User: The target is a SUKH-3 domain-containing protein from Roseimicrobium: MRQRFSPELAYRLEKSGWFAGRATEEELNRVHFPMHPVGARFLTEFGGLTIGSHLFCNAYYVNESYGHHERLAVLSGLPNLLPVAVIWYWGEGSLWLDAAGHAYLSDDYELAYVGKTVEEALEVLILGKEIPPHYRRWEIPPAEIDGE
The starting design is an 86-residue minibinder: FQERKKKKLRELPEEEREKAEEFMEEKYAEFREQFREVMRLKDEGNKEANREAVEELLKDMMAAFRAFKKRFGVPMPGVDLGNPDD

In silico complex, binder last:
């Protein structure tokens, strides 16, 4: 039977406290904006985890990241793009999902598509796999970098 | 992602670049110490203290990254907090 996560990714996830069937609403309940069902599922599955030293599924910073959602929607034309986690390995960055579960990474300079599923996105974010060069990217204008 | 921030850092005037690098070294060391405490609390099973320590670390990183950007005009490069699995 095919596993949802590659063996190395599953190992990293399990070391962080993840297990198959994990579901807790503690982190989701601390999110202060309407989250779509796909993002809610992510937050119930991974909420409260620090995965490796890279990815934090933490509502405090998810709420802070939400302040950028209108700018990213205008920039990209993507509906329902919402934040679900934060990463510091590449600077101040955040993981975003649309309502279909397509995954994007945003930082100070760009928004980049990183996978059609959470599983693919975690391969990039946790295992350091390269984002394919043909995946779509958007430049964030300097006037929108922290403080406009 | 990270390479672009490092390029912008190198493009700063040398005096400013040296100050920025000093800021980074000090803050990265502080974050790594805080992250060790986060992992210690996690290993002890103290979930509430671990959550509080994670939030404090994230607040400190956010404040530092934003202070860096304000002071030096470029985003602060990311940090490797260390691999807790190794």
């Amino acid at each position: 039977m095919r596993q949802r996560f590659s063996p190395e990714l599953a190992y990293r996830l399990e070391k962080s406290g993840w297990f198959a069937g994990r579901a807790t609403e503690e982190e989701l309940n601390r999110v202060h904006f309407p989250m779509h069902p796909v993002g809610a599922r992510f937050l119930t599955e991974f909420g409260g985890l620090t995965i490796g030293s890279h990815l934090f599924c933490n509502a405090y910073y998810v709420n802070e990241s939400y302040g950028h959602h209108e700018r990213l929607a205008v920039l990209s034309g993507l509906p329902n793009l919402l934040p679900v986690a934060v990463i510091w390995y590449w600077g101040e960055g955040s993981l975003w999902l649309d309502a279909a579960g397509h995954a994007y990474l945003s930082d100070d300079y760009e928004l980049a598509y990183v996978g059609k599923t959470v599983e693919e996105a975690l391969e990039v974010l946790i295992l350091g796999k390269e984002i394919p060069p043909h995946y779509r990217r958007w430049e964030i204008p300097p006037a929108e970098i922290d403080g406009e | 992602f990270q390479e672009r921030k490092k390029k912008k850092l190198r493009e700063l005037p040398e005096e400013e670049r040296e100050k920025a690098e000093e800021f980074m070294e000090e803050k990265y060391a502080e974050f790594r110490e805080q992250f060790r405490e986060v992992m210690r609390l996690k290993d002890e099973g103290n979930k509430e203290a671990n959550r509080e320590a994670v939030e404090e670390l994230l607040k400190d990183m956010m404040a530092a990254f934003r202070a860096f950007k304000k002071r030096f005009g470029v985003p602060m490069p990311g940090v490797d907090l260390g691999n807790p699995d190794d």
Where do they meet?

Advisor: The binder's first helix lies by target W90, D108 and Y109. Its second and third helices cover target F56, Y60, Y61 and W88, and its tail runs past target Y109, W88 and S53. Every structure and binding effect described here is predicted by computation, not measured.

User: What happens with R4K, F35H and E55S in the binder?

Advisor: Predicted binding is far weaker. In the starting design, R4 forms a salt bridge with target E139, F35 rests on target T50, S53 and F56, and E55 meets target Y60. The variant cannot be placed reliably, so there are no new contacts to single out a cause.

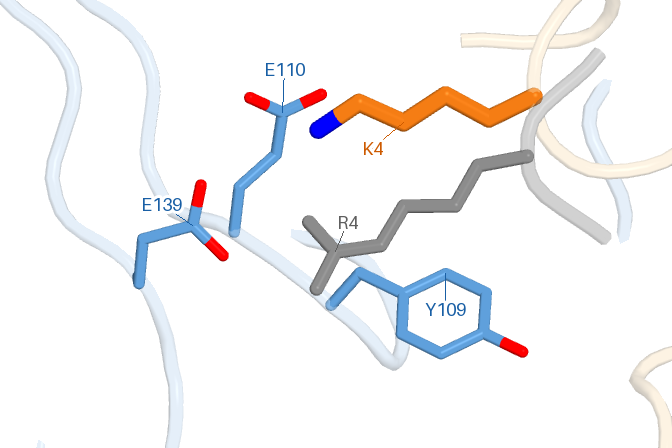
R4K is shown near Y109, E110 and E139, with the old side chain gray, the new one orange and target residues blue. These views use one predicted model apiece and draw its polar contacts as dashes; the description keeps to bonds found in a majority of the models.

User: What about R51Q with M76F?

Advisor: The variant ranks worse. R51, in the third helix, pairs with target E26 despite lying near the positive target R30, whereas glutamine only grazes that area. Tail position 76 skims target G91 with either side chain. The lost salt bridge may matter, though neither mutation is tested alone.

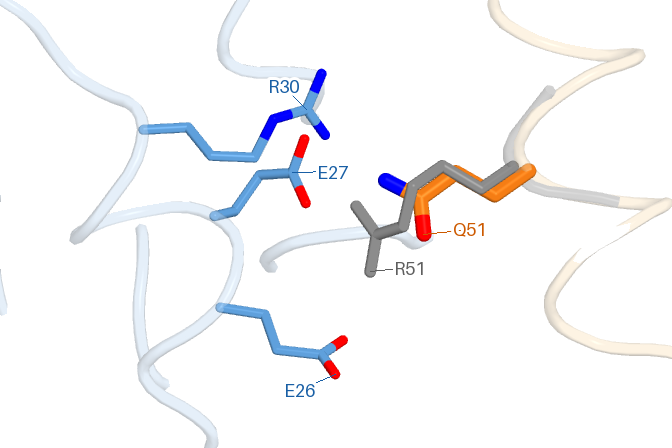
R51Q is shown with target E26, E27 and R30.

User: And M62L, F65K and P75Y?

Advisor: Predicted affinity increases, and this variant becomes the current lead. In the third helix, L62 keeps methionine's contacts with target Y61 and E64. F65 lies against target W88, G91 and E92, while K65 forms salt bridges with target E92 and D108, an acidic pair that plausibly suits a positive charge. In the tail, Y75 stays against target D108 and Y109 and adds a backbone hydrogen bond to Y109. The three mutations share the credit.

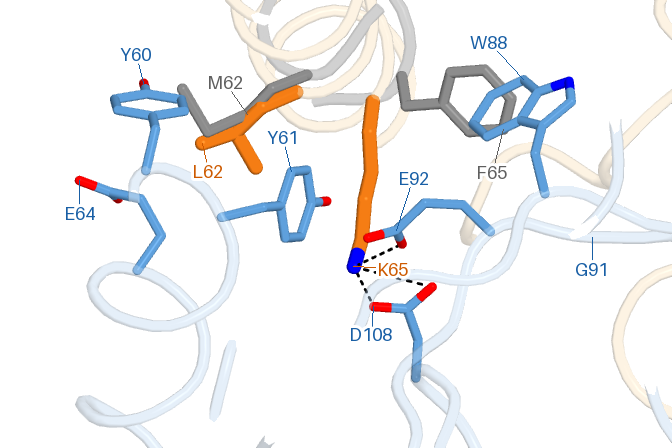
M62L and F65K are shown with target Y61, E64, W88, E92 and D108.

User: How do K42E and Y75D fare?

Advisor: This variant is less likely to bind than the current lead, by the model. K42, in the second helix, hydrogen bonds to the backbone of target K15 and S16, which glutamate's carboxylate does not do. D75 still reaches target Y109 but puts a negative charge beside target D108. Either change could be costly.

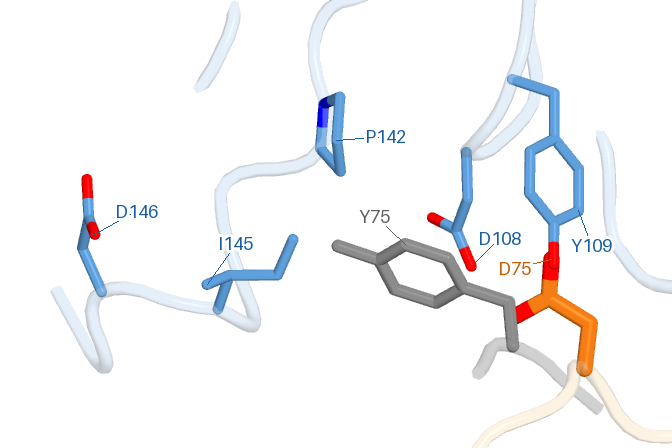
Y75D is shown with target D108, Y109 and I145.

User: What do Q2E and M61L do?

Advisor: The ranking stays about the same, so the current lead stands. E2, in the first helix, remains against target W90 and G91 but loses glutamine's hydrogen bond to the W90 backbone. L61 keeps methionine's contact with target W88 and adds target E92. The effects may be small, or may cancel.

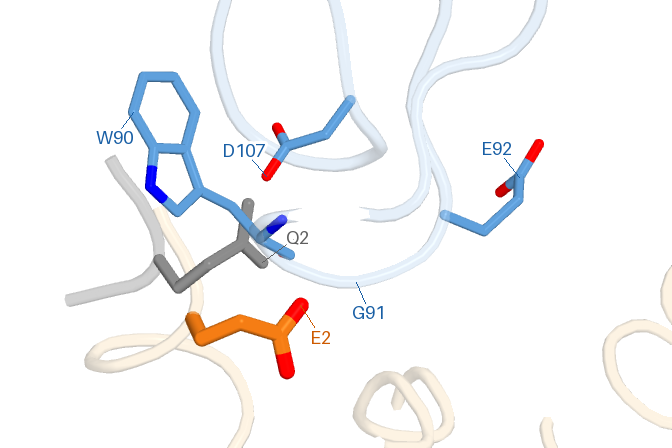
Q2E is shown with target W90, G91 and E92.

User: What follows from K42R and L57F?

Advisor: Predicted binding is stronger, and both mutations join the current lead. R42 still touches target S16, but its hydrogen bonding moves to the backbone of target T50. In the third helix, L57 hardly reaches target F56, whereas F57 lies against both F56 and W88. The larger ring probably fills this aromatic patch better, although its contribution cannot be separated from the arginine's.

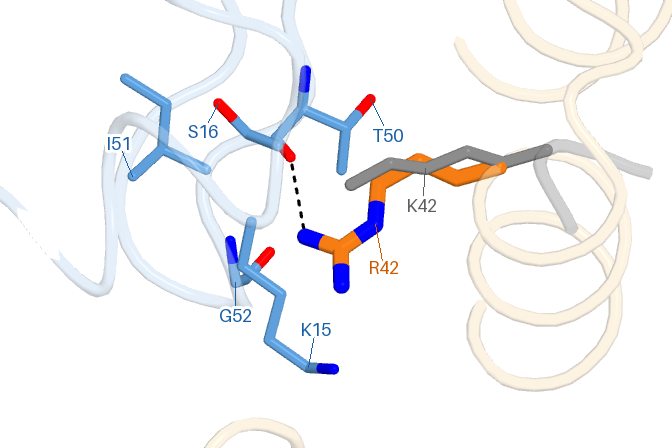
K42R is shown with target K15, S16 and T50.

User: How about F1M with L62M?

Advisor: Predicted affinity is essentially unchanged, and neither is kept. At the binder's N-terminus, F1 touches target Y89, L105, S106, D107 and E110, while methionine only brushes the last two. Position 62 meets target Y61 and E64 either way. The phenylalanine's broad contact appears to be worth little.

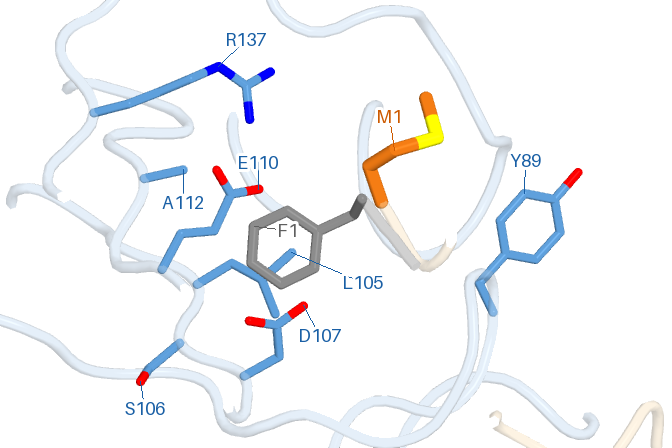
F1M is shown with target Y89, L105, D107 and E110.

User: What is the result of R51E, L58S and L81I?

Advisor: The variant ranks far worse. E51 replaces a salt bridge to target E27 with a like charge near target E26 and E27. In the third helix, L58 nestles against target N58, Y61 and V86, but the small, polar serine meets only target Y60 and Y61. In the tail, I81 loses leucine's contact with target W88. Repulsion and poorer hydrophobic packing may both contribute.

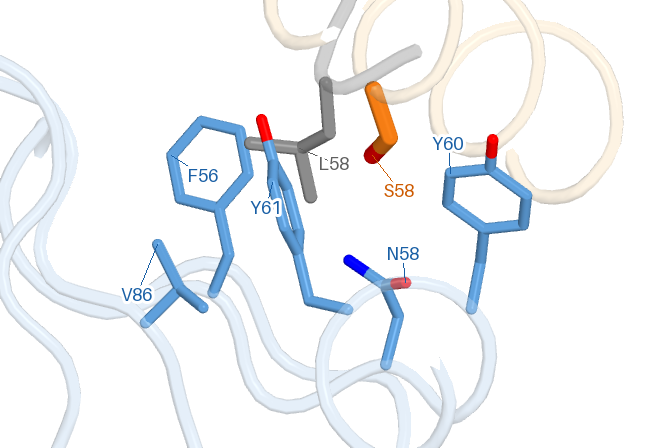
L58S is shown with target N58, Y60, Y61 and V86.

User: And V54I with L58K?

Advisor: By the model, this variant is much less likely to bind. In the current lead, V54 sits against target F56 and N58, one helical turn from binder L58. No dependable arrangement emerges for the variant, so the reason is uncertain. Lysine, like serine, may be too polar for the surface around target Y61 and V86, but V54I could also contribute.

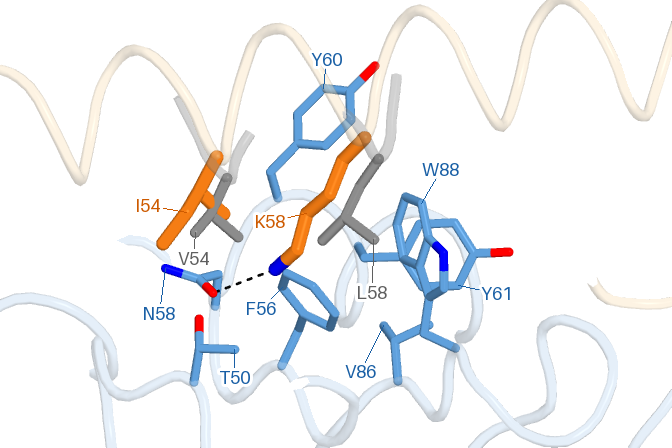
L58K and V54I are shown with target F56, N58, Y61 and V86.

User: What comes of Q2R and P84F?

Advisor: Predicted binding holds about level, leaving the current lead in place. R2 keeps target W90 but gives up glutamine's contact with target G91 and its hydrogen bond to the target E92 backbone. Near the tail's end, F84 touches target G52, where proline also touches S53. These contacts seem dispensable.

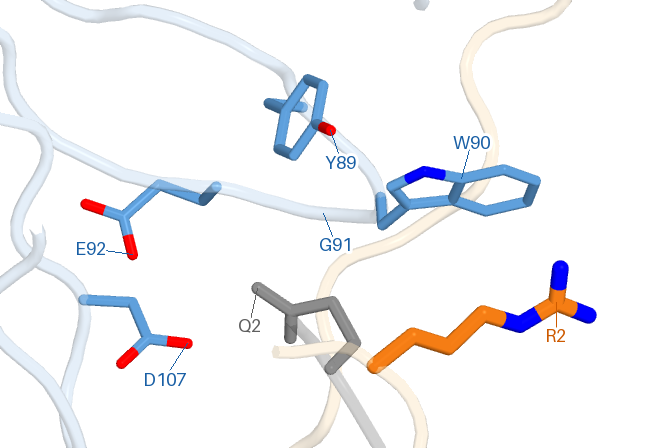
Q2R is shown with target W90, G91 and E92.

User: What does R4T do alone?

Advisor: It ranks about the same and is not carried forward. Threonine stays against target Y109 and trades the salt bridge with target E139 for a hydrogen bond to target E110. That salt bridge therefore looks replaceable, at least by another polar contact.

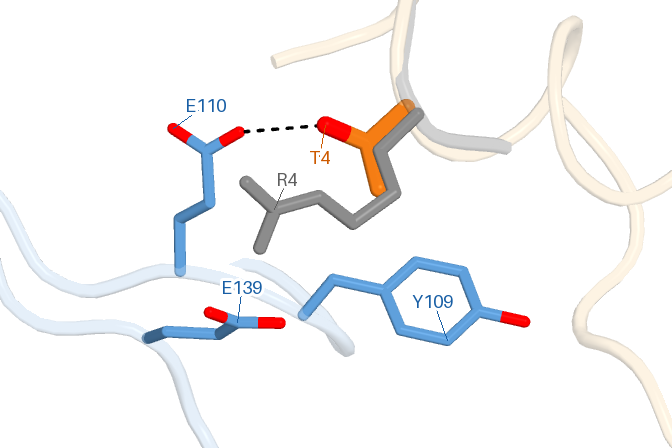
R4T is shown with target Y109, E110 and E139.

User: How do F35T and K65N compare with the current lead?

Advisor: Predicted affinity decreases. F35, in the second helix, covers target S53 and F56, while threonine makes no lasting contact. N65 hydrogen bonds to target E92 but, being neutral, loses the salt bridges to E92 and D108. Both losses are plausible causes.

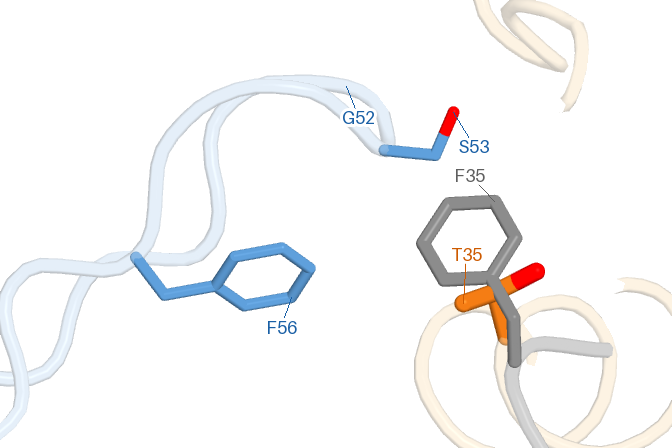
F35T is shown with target G52, S53 and F56.

User: What about Y75P and V79Q?

Advisor: Predicted binding is weaker. The restored proline touches target D108, Y109 and I145, as tyrosine does, but the backbone hydrogen bond to Y109 disappears. Q79 keeps valine's backbone hydrogen bond to target W88. Farther along, binder L81 and P84 lose contacts with target S53 and G52, suggesting that the tail sits less well.

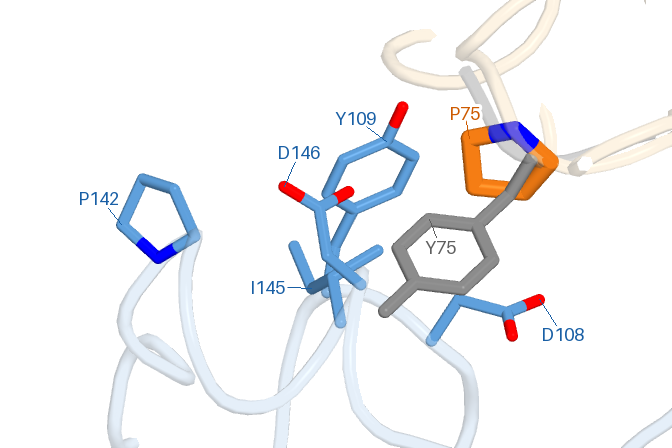
Y75P is shown with target D108, Y109 and I145.

User: And K59Y alone?

Advisor: The ranking hardly moves, and K59 stays. Both side chains reach from the third helix to target Y60, so an aromatic ring seems to offer nothing over lysine's long carbon chain here.

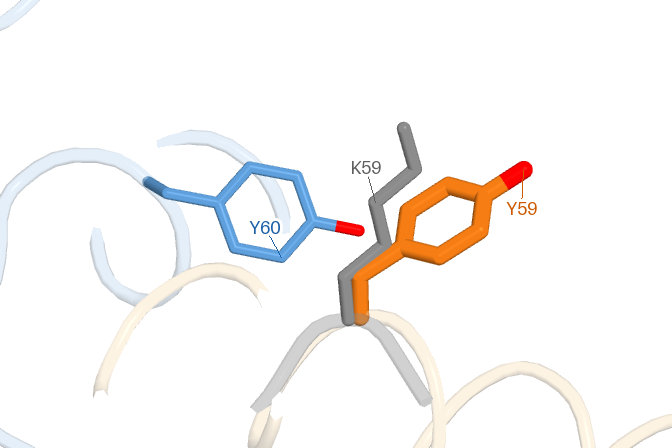
K59Y is shown with target Y60.

User: What does F1G do?

Advisor: The variant is more likely to bind, by the model, and becomes the current lead. The ring's contacts, including target Y89 and L105, vanish, and glycine's backbone hydrogen bonds to target D107 and E110. Removing the side chain may let the N-terminus settle against these acidic residues, which methionine only brushes. Binder L58 also gains contact with target Y60 and W88. Here a single mutation accounts for the gain.

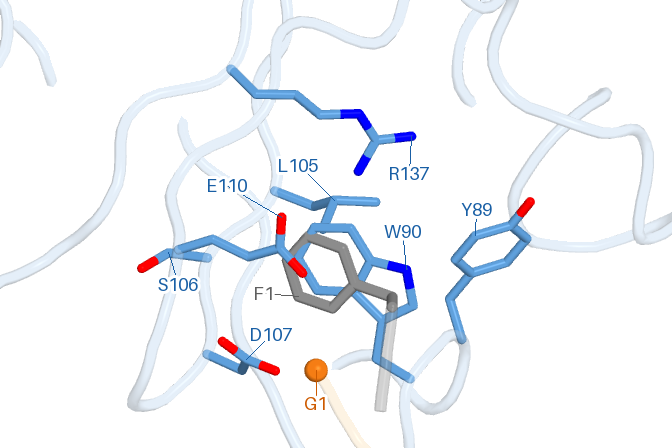
F1G is shown with target Y89, L105, D107 and E110.

User: What happens with R4E, L81F and N83G?

Advisor: Predicted affinity decreases sharply. E4 keeps target Y109 but loses the salt bridge to target E139. F81 retains target W88 and loses target S53, while position 83 makes only glancing contact before and after. Binder G82 also loses its hydrogen bond to target S53. Since threonine is tolerated at position 4, the missing salt bridge seems an insufficient explanation, and the added negative charge or altered tail may matter more.

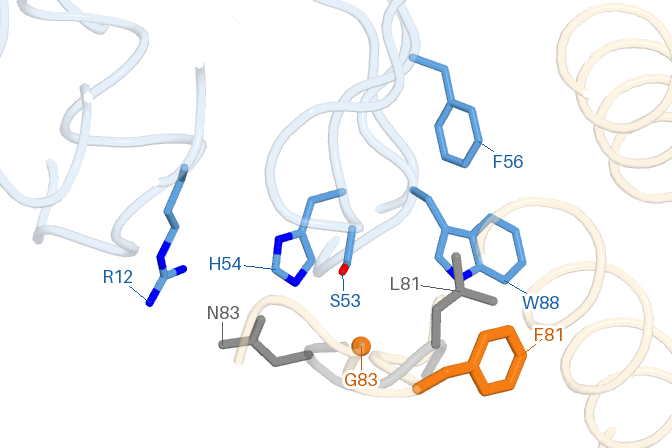
L81F and N83G are shown with target S53, H54 and W88.

User: How do R4V, R51Y and K65R fare?

Advisor: Together they rank worse than the current lead. V4 touches target Y109 but has no polar partner. Y51 removes the like charge beside target R30 and hydrogen bonds to target E27 and R30. R65 keeps lysine's salt bridges and adds a hydrogen bond to target Y61. Those gains do not explain the decline, though binder R42, V54 and L58 lose contacts elsewhere.

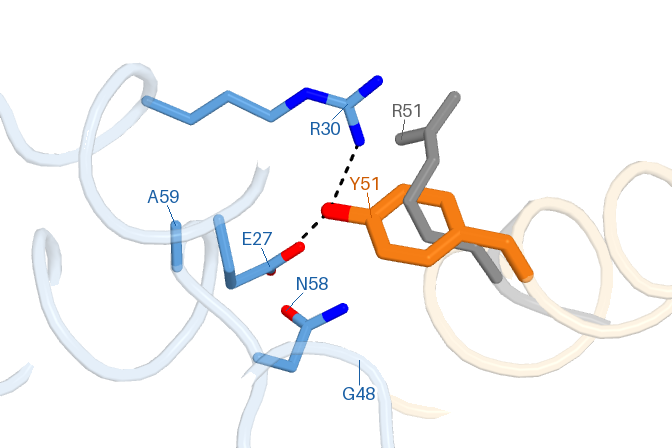
R51Y is shown with target E27, R30 and G48.

User: Which design is best overall?

Advisor: It is the one carrying F1G, K42R, L57F, M62L, F65K and P75Y. It ranks far better than the starting design, and its interface is predicted with confidence.
Its sequence is: GQERKKKKLRELPEEEREKAEEFMEEKYAEFREQFREVMRLRDEGNKEANREAVEEFLKDMLAAKRAFKKRFGVYMPGVDLGNPDD

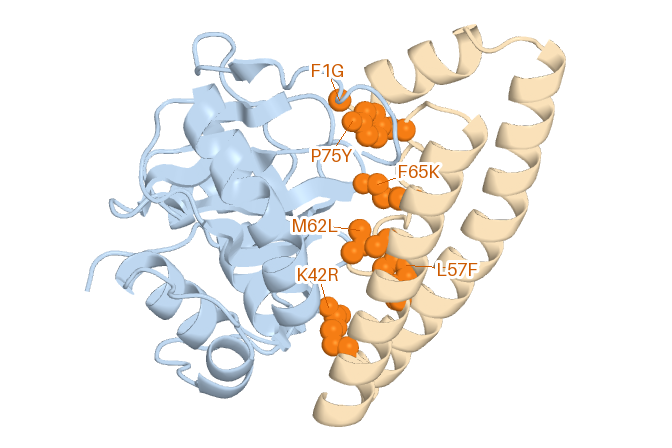
The final complex is shown with the target pale blue, the binder pale orange and side chains that differ from the start as orange spheres.

User: What does this target want from a binder?

Advisor: The predictions favor hydrophobic cover for target F56, Y61, V86 and W88, supplied by binder F35, V54, F57, L58, M61, L62 and L81. Around it, they favor K65 between target E92 and D108, R42 by the target T50 backbone, Y75 against target Y109, and a tail whose backbone hydrogen bonds to target W88 and S53. Glycine at position 1, beside target D107 and E110, is the only gain isolated to one mutation. Binder positions 2, 59 and 84 look tolerant, and position 4 accepts arginine or threonine.

The predictions disfavor polar replacements for binder F35 or L58, and acidic residues at 4, 51 or 75, which face acidic parts of the target. Every variant that replaces R51 or L81 also ranks worse. These warnings all come from combined mutations, so the blame on any one position remains an inference.